# Mutating a nanobody against a DUF1064 protein

Our target is a bacterial DUF1064 domain-containing protein: MVKREGVDRMLALGRLKTGEMNKTEAAYAERLRALQSAGEIQWHRFEGLKLRLADNTFYTPDFAVMAADGVMECHEVKGHWQDDARAKIKIAAAMYPFRFIAVKVRRKRDGGGWEVEEF

Our starting binder is this nanobody, numbered sequentially along its chain: QVQLQESGGGLVQPGGSLRLSCAASGFISIIGVMSWVRQAPGEGREWVSSIDSARGSTYYADSVKGRFTIARDNVKNTLYLLMDSLKSDDTAVYYCAKSNTDNPFDRDYKYWGQGTQVTVSS

This is the structural model for those sequences.
């Protein structure tokens, strides 16, 4: 058995990473929970998908979300944008039949809440 | 590219009703706030109504409160404005708009429709 596949399967199950939600991700998870309770999304899971972008190259969006219309969405939570993070999202959006968005916390002086970008 | 397209406008008598629809040709996330904005001839744009689906909250300008109802169908990805008890000063082009924030008072809209004409006259 290839050692890497066993470790990747553990990581793909998300158990090693589920308890590692940072403060910003936890705040967004609460918003997703509210959406689910209101019936506006069907389901969500922190790091619920691991996407292969290339040989030995993977991307795990922060949240997997089942939208109300039954399409899978991947939501990436960013406190500060990096050029490589945007590139990964764009690559994944071109490869997978899922929707991709990024969300960024807005400063309180700008009205607070979340800013979204669709890919 | 996301495109918003309004429909349902037309000519109606005072006291009548219309239902406007706004369809998106592409992905529009649930996180942002969707709004209706109108522009009467020779006037600036006037915010009419907004909906924040995550909170289940709806917001209305005083001039339309009690007469207009906003709703969003996230399965069909469609925004609606039900307009009852229409008056002549409701005559305007009505635009569907979406901000890229979840602030219902943010008037800096990222996406706009082309507009649909509503005319209220005898």
């Amino acid at each position: 058995m290839v050692k890497r596949e066993g470790v990747d399967r553990m990581l793909a199950l998300g158990r090693l990473k589920t308890g590692e939600m940072n403060k910003t991700e936890a705040a967004y998870a609460e918003r997703l929970r509210a959406l689910q309770s209101a019936g506006e999304i069907q389901w969500h899971r922190f790091e619920g998908l691991k996407l292969r972008l290339a040989d030995n190259t993977f991307y795990t969006p922060d949240f997997a979300v089942m939208a109300a219309d039954g399409v899978m969405e991947c939501h990436e939570v960013k406190g500060h944008w990096q050029d490589d993070a945007r590139a990964k999202i764009k690559i994944a959006a071109a490869m997978y039949p899922f929707r991709f968005i990024a969300v960024k916390v807005r400063r309180k002086r700008d009205g607070g809440g979340w800013e979204v970008e669709e890919f | 590219q996301v495109q918003l397209q309004e429909s349902g406008g037309g000519l109606v008598q005072p006291g009548g009703s219309l239902r406007l629809s706004c369809a998106a040709s592409g992905f529009i996330s649930i996180i942002g706030v969707m709004s209706w904005v109108r522009q009467a001839p020779g006037e600036g744009r006037e915010w009419v109504s907004s909906i924040d689906s995550a909170r289940g909250s709806t917001y209305y300008a005083d001039s339309v409160k009690g007469r207009f109802t906003i709703a969003r169908d996230n399965v069909k990805n469609t925004l609606y404005l039900l307009m009852d008890s229409l008056k002549s000063d409701d005559t305007a082009v009505y635009y569907c708009a979406k901000s890229n924030t979840d602030n219902p008072f943010d008037r800096d809209y990222k996406y706009w429709g082309q507009g649909t004409q509503v005319t209220v006259s005898s």

Every structure and binding change here is computed by a model that evaluates predicted interfaces, and none is measured.

## Step 1: I28N

We begin in the binder's CDR1 loop with I28N, where Ile28 only grazes the target's Glu118. The predicted effect is negative, so we keep the parent sequence. The variant cannot be placed reliably on the target. So small a contact hardly explains this, but the isoleucine may support the loop's shape.

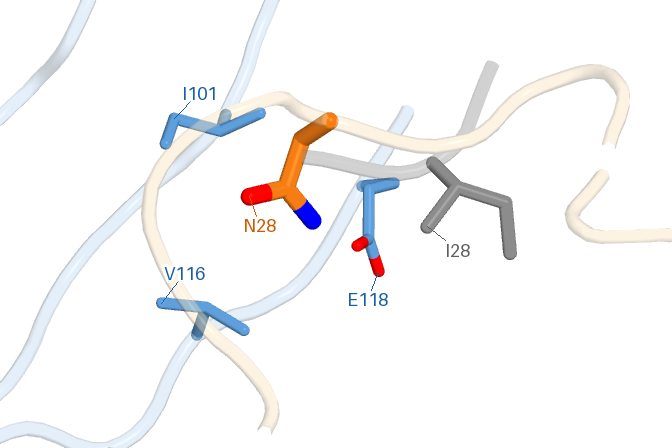
I28N overlaid on the parent's pose, with the old side chain gray, the new one orange, and target Ile101, Val116 and Glu118 blue. These views use one predicted model apiece and draw its polar contacts as dashes; the description keeps to bonds found in a majority of the models.

## Step 2: S53A

In CDR2, S53A removes the hydroxyl from a serine resting against target Glu40. The ranking is essentially unchanged, and the parent stays. Alanine rests on Glu40 too, which suggests the hydroxyl contributes little.

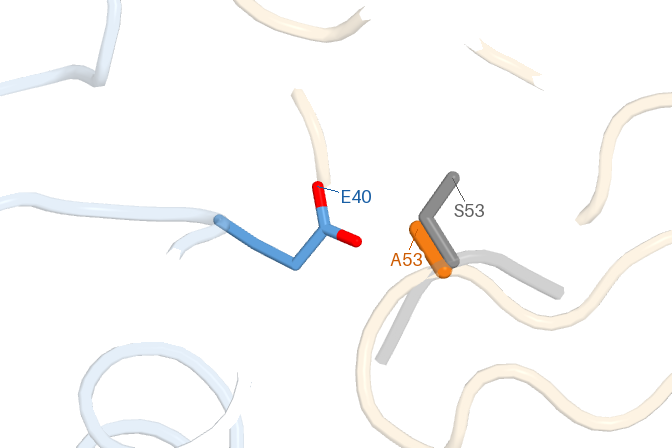
S53A beside target Glu40.

## Step 3: F27D, I28T and I31W

Now take three CDR1 mutations together: F27D, I28T and I31W. Phe27 lies against target Glu73, Arg99, Ile101 and Glu118, Ile28 brushes that last glutamate, and Ile31 meets target Tyr28 and Val116. The variant ranks far lower and is dropped. Its pose is uncertain. Charging an aromatic site or crowding the space around position 31 could each hurt, but we cannot separate the effects.

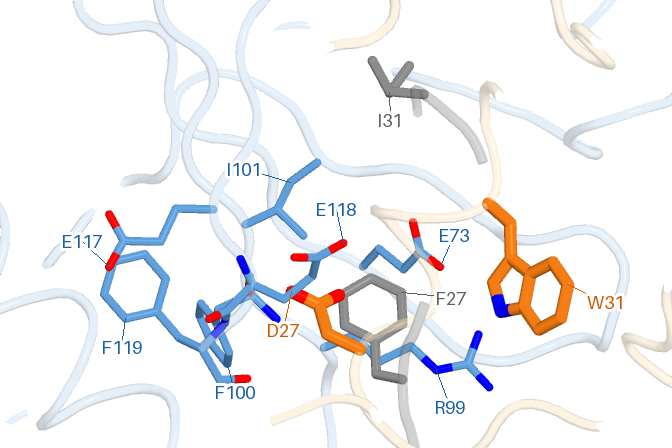
F27D and I31W overlaid on the parent's pose, near target Glu73, Arg99, Ile101 and Glu118.

## Step 4: S29L

S29L replaces a CDR1 serine that touches target Ile101 and hydrogen-bonds to target Glu118 through both backbone and side chain. This is predicted to impair binding, so serine stays. No dependable pose emerges. Leucine is larger and has no hydroxyl, so it probably suits this polar spot poorly.

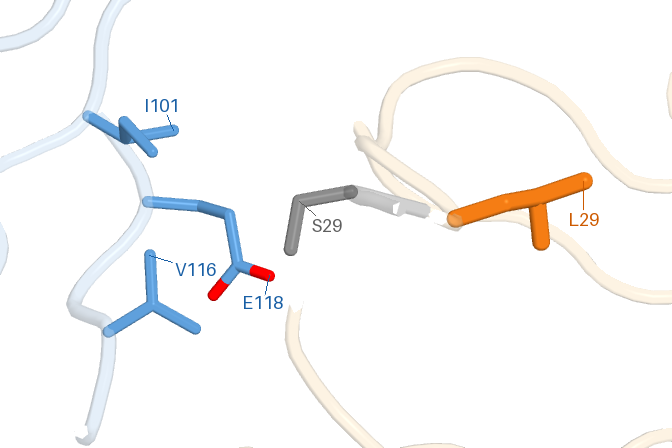
S29L with target Ile101, Val116 and Glu118.

## Step 5: I30Y, N100D and T101F

Next come I30Y in CDR1, and N100D and T101F in CDR3. Ile30 sits against target Leu35 and Glu40, Asn100 pairs backbones with target Val116, and Thr101 touches target Arg106. The predicted effect is strongly negative, and we keep none of them. The model cannot settle on a placement. The two new rings may be too bulky, though no single mutation can be blamed.

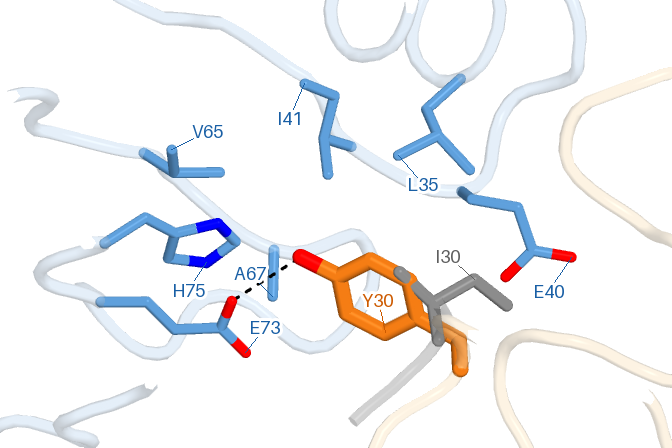
I30Y among target Leu35, Glu40, Ala67 and Glu73.

## Step 6: T101L and D102Q

T101L and D102Q alter CDR3 neighbours. Thr101 leans on target Arg106, while Asp102 forms a salt bridge with target Arg31 and hydrogen-bonds to the backbone of target Trp114. The pair ranks far lower and is discarded. Again the pose is unreliable, but neutral glutamine cannot form that salt bridge, which may be part of the cost.

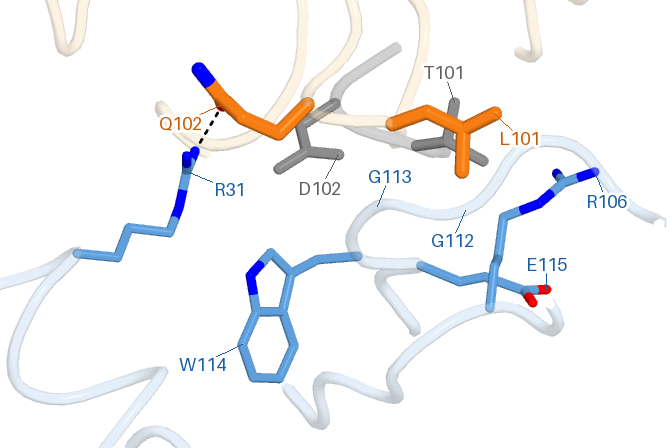
T101L and D102Q near target Arg31, Arg106 and Trp114.

## Step 7: I30R

I30R puts a positive charge where the binder's Ile30 meets target Leu35 and Glu40. It is predicted to improve binding and gives us a new parent sequence. Arg30 forms a salt bridge with Glu40 and hydrogen-bonds to its backbone, and the binder's framework Arg72 bridges to Glu40 as well. This pairing apparently outweighs the nearby positive charge of target Arg99.

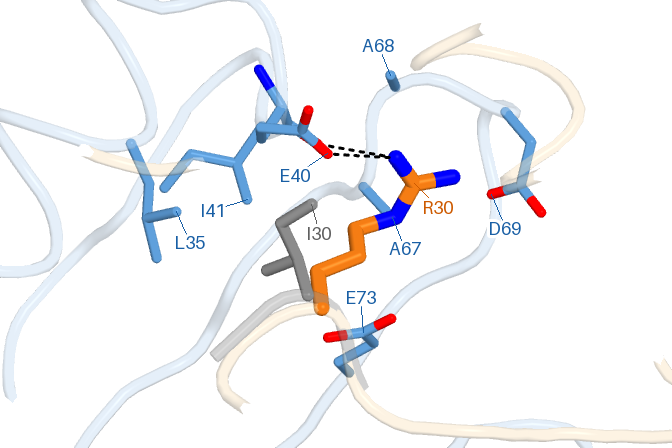
I30R with target Leu35, Glu40 and Asp69.

## Step 8: R55V

In CDR2, R55V removes an arginine lying close to another positive residue, target Arg31. The variant ranks far lower, so Arg55 remains. Valine makes no lasting contact with the target. We might expect relief from repulsion to help, and the contacts do not explain the loss.

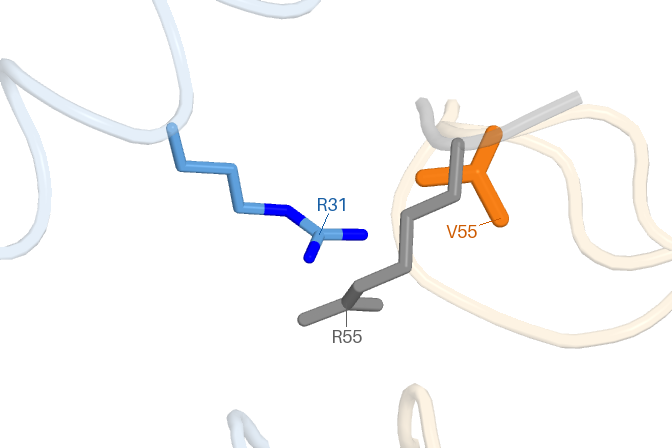
R55V beside target Arg31.

## Step 9: S53P and A54G

Staying in CDR2, we have S53P and A54G. Ser53 touches target Glu40, and Ala54 rests against target Arg31 and Leu35. The predicted effect is positive, and both join the parent sequence. Pro53 keeps the Glu40 contact, while Gly54 only skims the target helix from Arg31 to Ala38. Rigid proline beside flexible glycine may favor a better turn, though neither earns the credit alone.

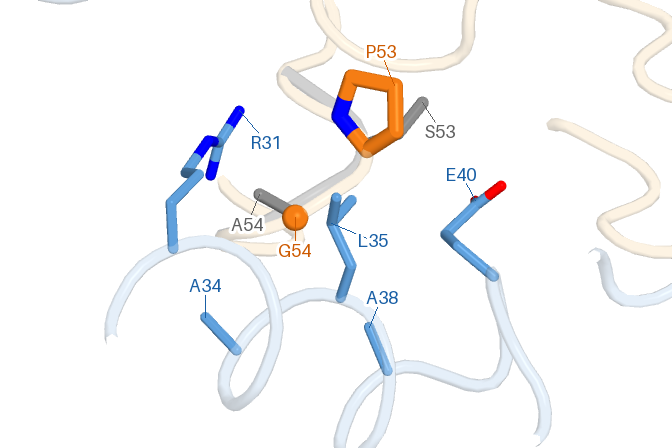
S53P and A54G with target Arg31, Leu35, Ala38 and Glu40.

## Step 10: N100L, D102E and N103D

Back in CDR3, consider N100L, D102E and N103D. Asn100 and Asp102 pair with the target backbone at Val116 and Trp114, Asp102 also bridges to target Arg31, and Asn103 grazes target Arg106 and Gly111. This combination ranks higher, and we carry all three forward.

The backbone bonds survive, and Glu102 keeps the salt bridge. Leu100 adds hydrophobic contact with target Val116, and Asp103 gains a salt bridge with target Arg106. Either addition could help, but this step does not isolate them.

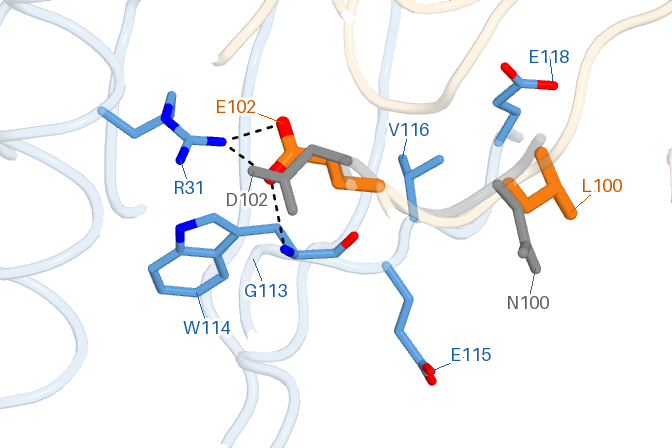
N100L and D102E with target Arg31, Trp114 and Val116.

## Step 11: I28Q

I28Q revisits the CDR1 isoleucine that just brushes target Glu118. It is predicted to impair binding severely, and isoleucine stays. Gln28 hardly reaches target Glu73 and Arg99, while Phe27 loses target Glu73 and Arg30 loses its bridge to target Glu40. Both amides tried here rank lower, so a hydrophobic residue may hold its neighbours in position.

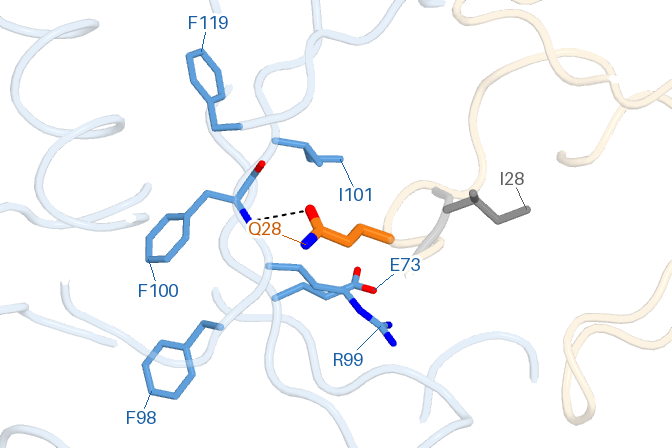
I28Q near target Glu73 and Arg99, with the parent overlaid on the new pose.

## Step 12: R55V

R55V comes up again in the updated parent, where Arg55 still lies near target Arg31. The predicted effect is strongly negative, and the mutation is dropped. Val55 scarcely touches Arg31, and a salt bridge from binder Asp52 to that residue does not compensate. Arginine's reach may matter, but the cause remains unclear.

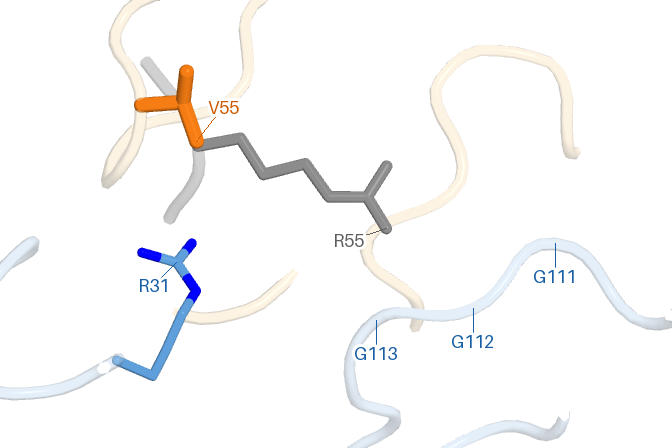
R55V with target Arg31 and Gly111 to Gly113.

## Step 13: D103M

D103M replaces the CDR3 aspartate that bridges to target Arg106. The variant ranks lower, so we retain Asp103. Methionine still lies against Arg106, suggesting that opposite charge is worth more here than contact alone.

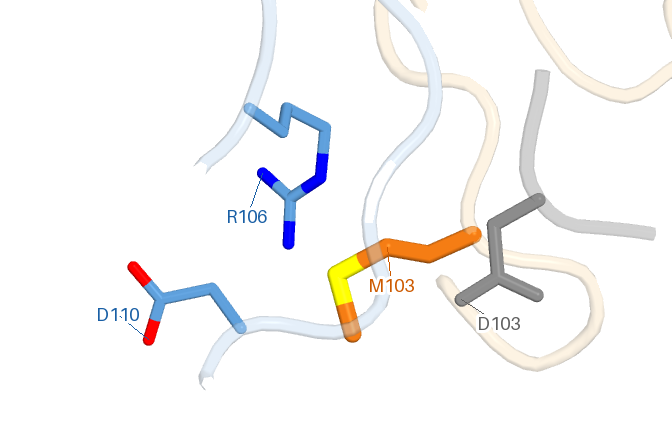
D103M near target Arg106 and Asp110.

## Step 14: D52I

D52I changes a CDR2 aspartate that currently has no stable target contact. It is predicted to improve binding and enters the parent sequence. Ile52 itself only grazes target Arg31, but the binder's Pro53 backbone now hydrogen-bonds to that arginine, and Arg55 settles against it. Binder Lys98 also gains a salt bridge with target Glu118. The benefit is probably indirect, through how the loop sits.

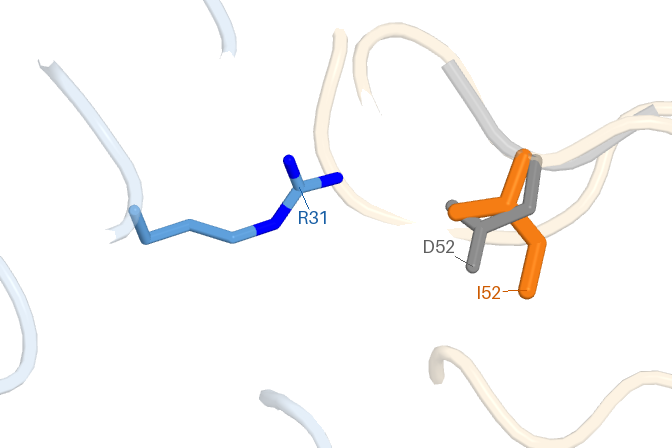
D52I beside target Arg31.

## Step 15: R30T

R30T shortens the CDR1 residue that holds target Glu40 by a salt bridge and a hydrogen bond. The predicted effect is negative, and Arg30 stays. Threonine touches Glu40 but makes neither bond, which supports a role for arginine's charge and length.

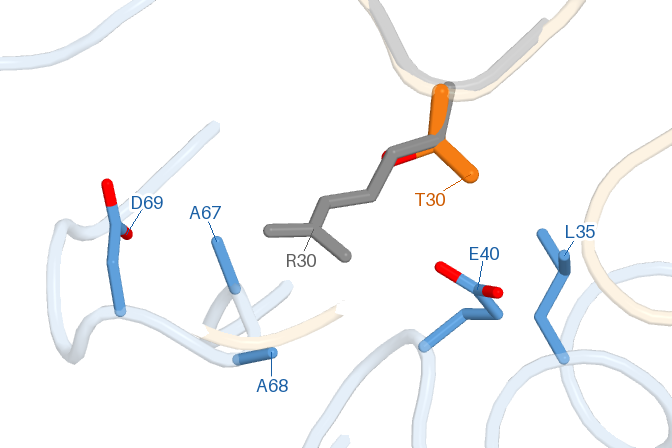
R30T with target Leu35 and Glu40.

## Step 16: R30V, G54A and D103N

R30V, G54A and D103N span all three loops. Arg30 bridges to target Glu40, Gly54 skims the target helix, and Asp103 now only brushes target Arg106 and Asp110. This set ranks far lower and is rejected. Val30 and Ala54 both gain contact with target Leu35, and Asn103 stays peripheral. Position 30 loses its salt bridge, however, and Pro53 loses its bond to target Arg31. The added packing seems a poor trade.

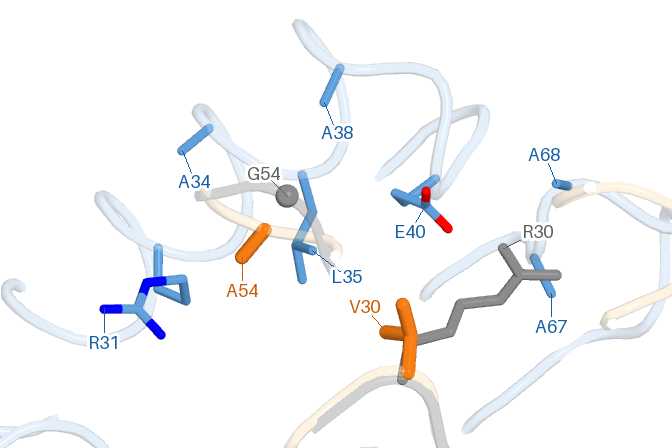
R30V and G54A near target Arg31, Leu35 and Glu40.

## Step 17: S29N, R30N and Y111H

Here S29N and R30N in CDR1 accompany Y111H in CDR3. Ser29 and Tyr111 hydrogen-bond to target Glu118, and Arg30 pairs with target Glu40. Together they are predicted to impair binding greatly, so the parent stands. His111 preserves its bond, but Asn29 loses steady contact, and Asn30 trades Glu40 for a bond from its backbone to target Arg31. That points toward the CDR1 mutations without proving it.

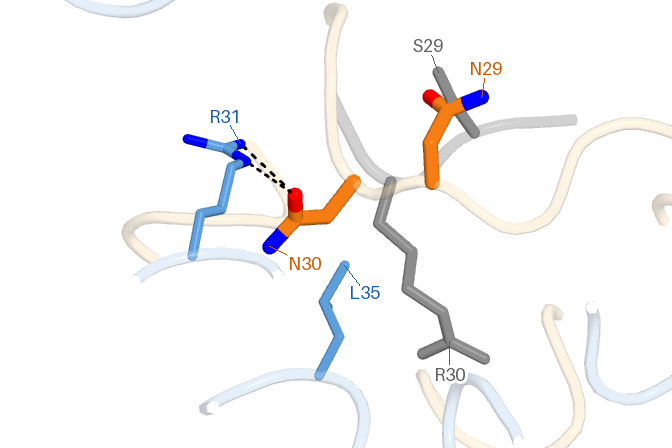
S29N and R30N near target Arg31 and Leu35, with the parent overlaid on the new pose.

## I30R, D52I, S53P, A54G, N100L, D102E and N103D together

Our best design carries these seven mutations, ranks far higher than the start and has a confidently predicted interface.

Its sequence is: QVQLQESGGGLVQPGGSLRLSCAASGFISRIGVMSWVRQAPGEGREWVSSIIPGRGSTYYADSVKGRFTIARDNVKNTLYLLMDSLKSDDTAVYYCAKSLTEDPFDRDYKYWGQGTQVTVSS

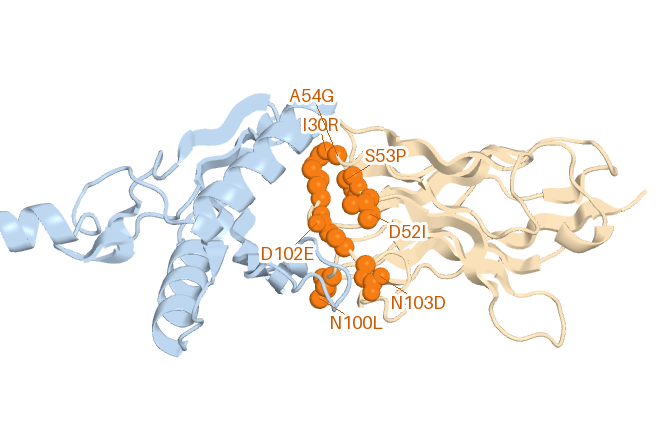
The final complex, with the target pale blue, the binder pale orange and the mutated side chains as orange spheres.

So what does this target want? The predictions favor matching its charges: binder Arg30 and Arg72 for target Glu40, an acid at 102 for target Arg31, and Lys98 for target Glu118. They also prefer aspartate to methionine at 103, although its salt bridge does not persist.

Along the target's strands, they favor CDR3 backbone pairing with Trp114 and Val116, hydrophobic binder residues at 27, 31 and 100, and hydrogen bonds to Glu118 from the binder's small Ser29 and its Tyr111. Several of these positions change only in groups, so their individual needs are less certain. Beside the target helix, the preferred CDR2 run is Ile52, Pro53, Gly54 and Arg55.

The predictions argue against polar residues at binder position 28, bulk at 29, neutral replacements at 30 and valine at 55. Ile28 and Arg55 also leave us a caution: a residue that looks idle, or even repulsive, can be costly to replace.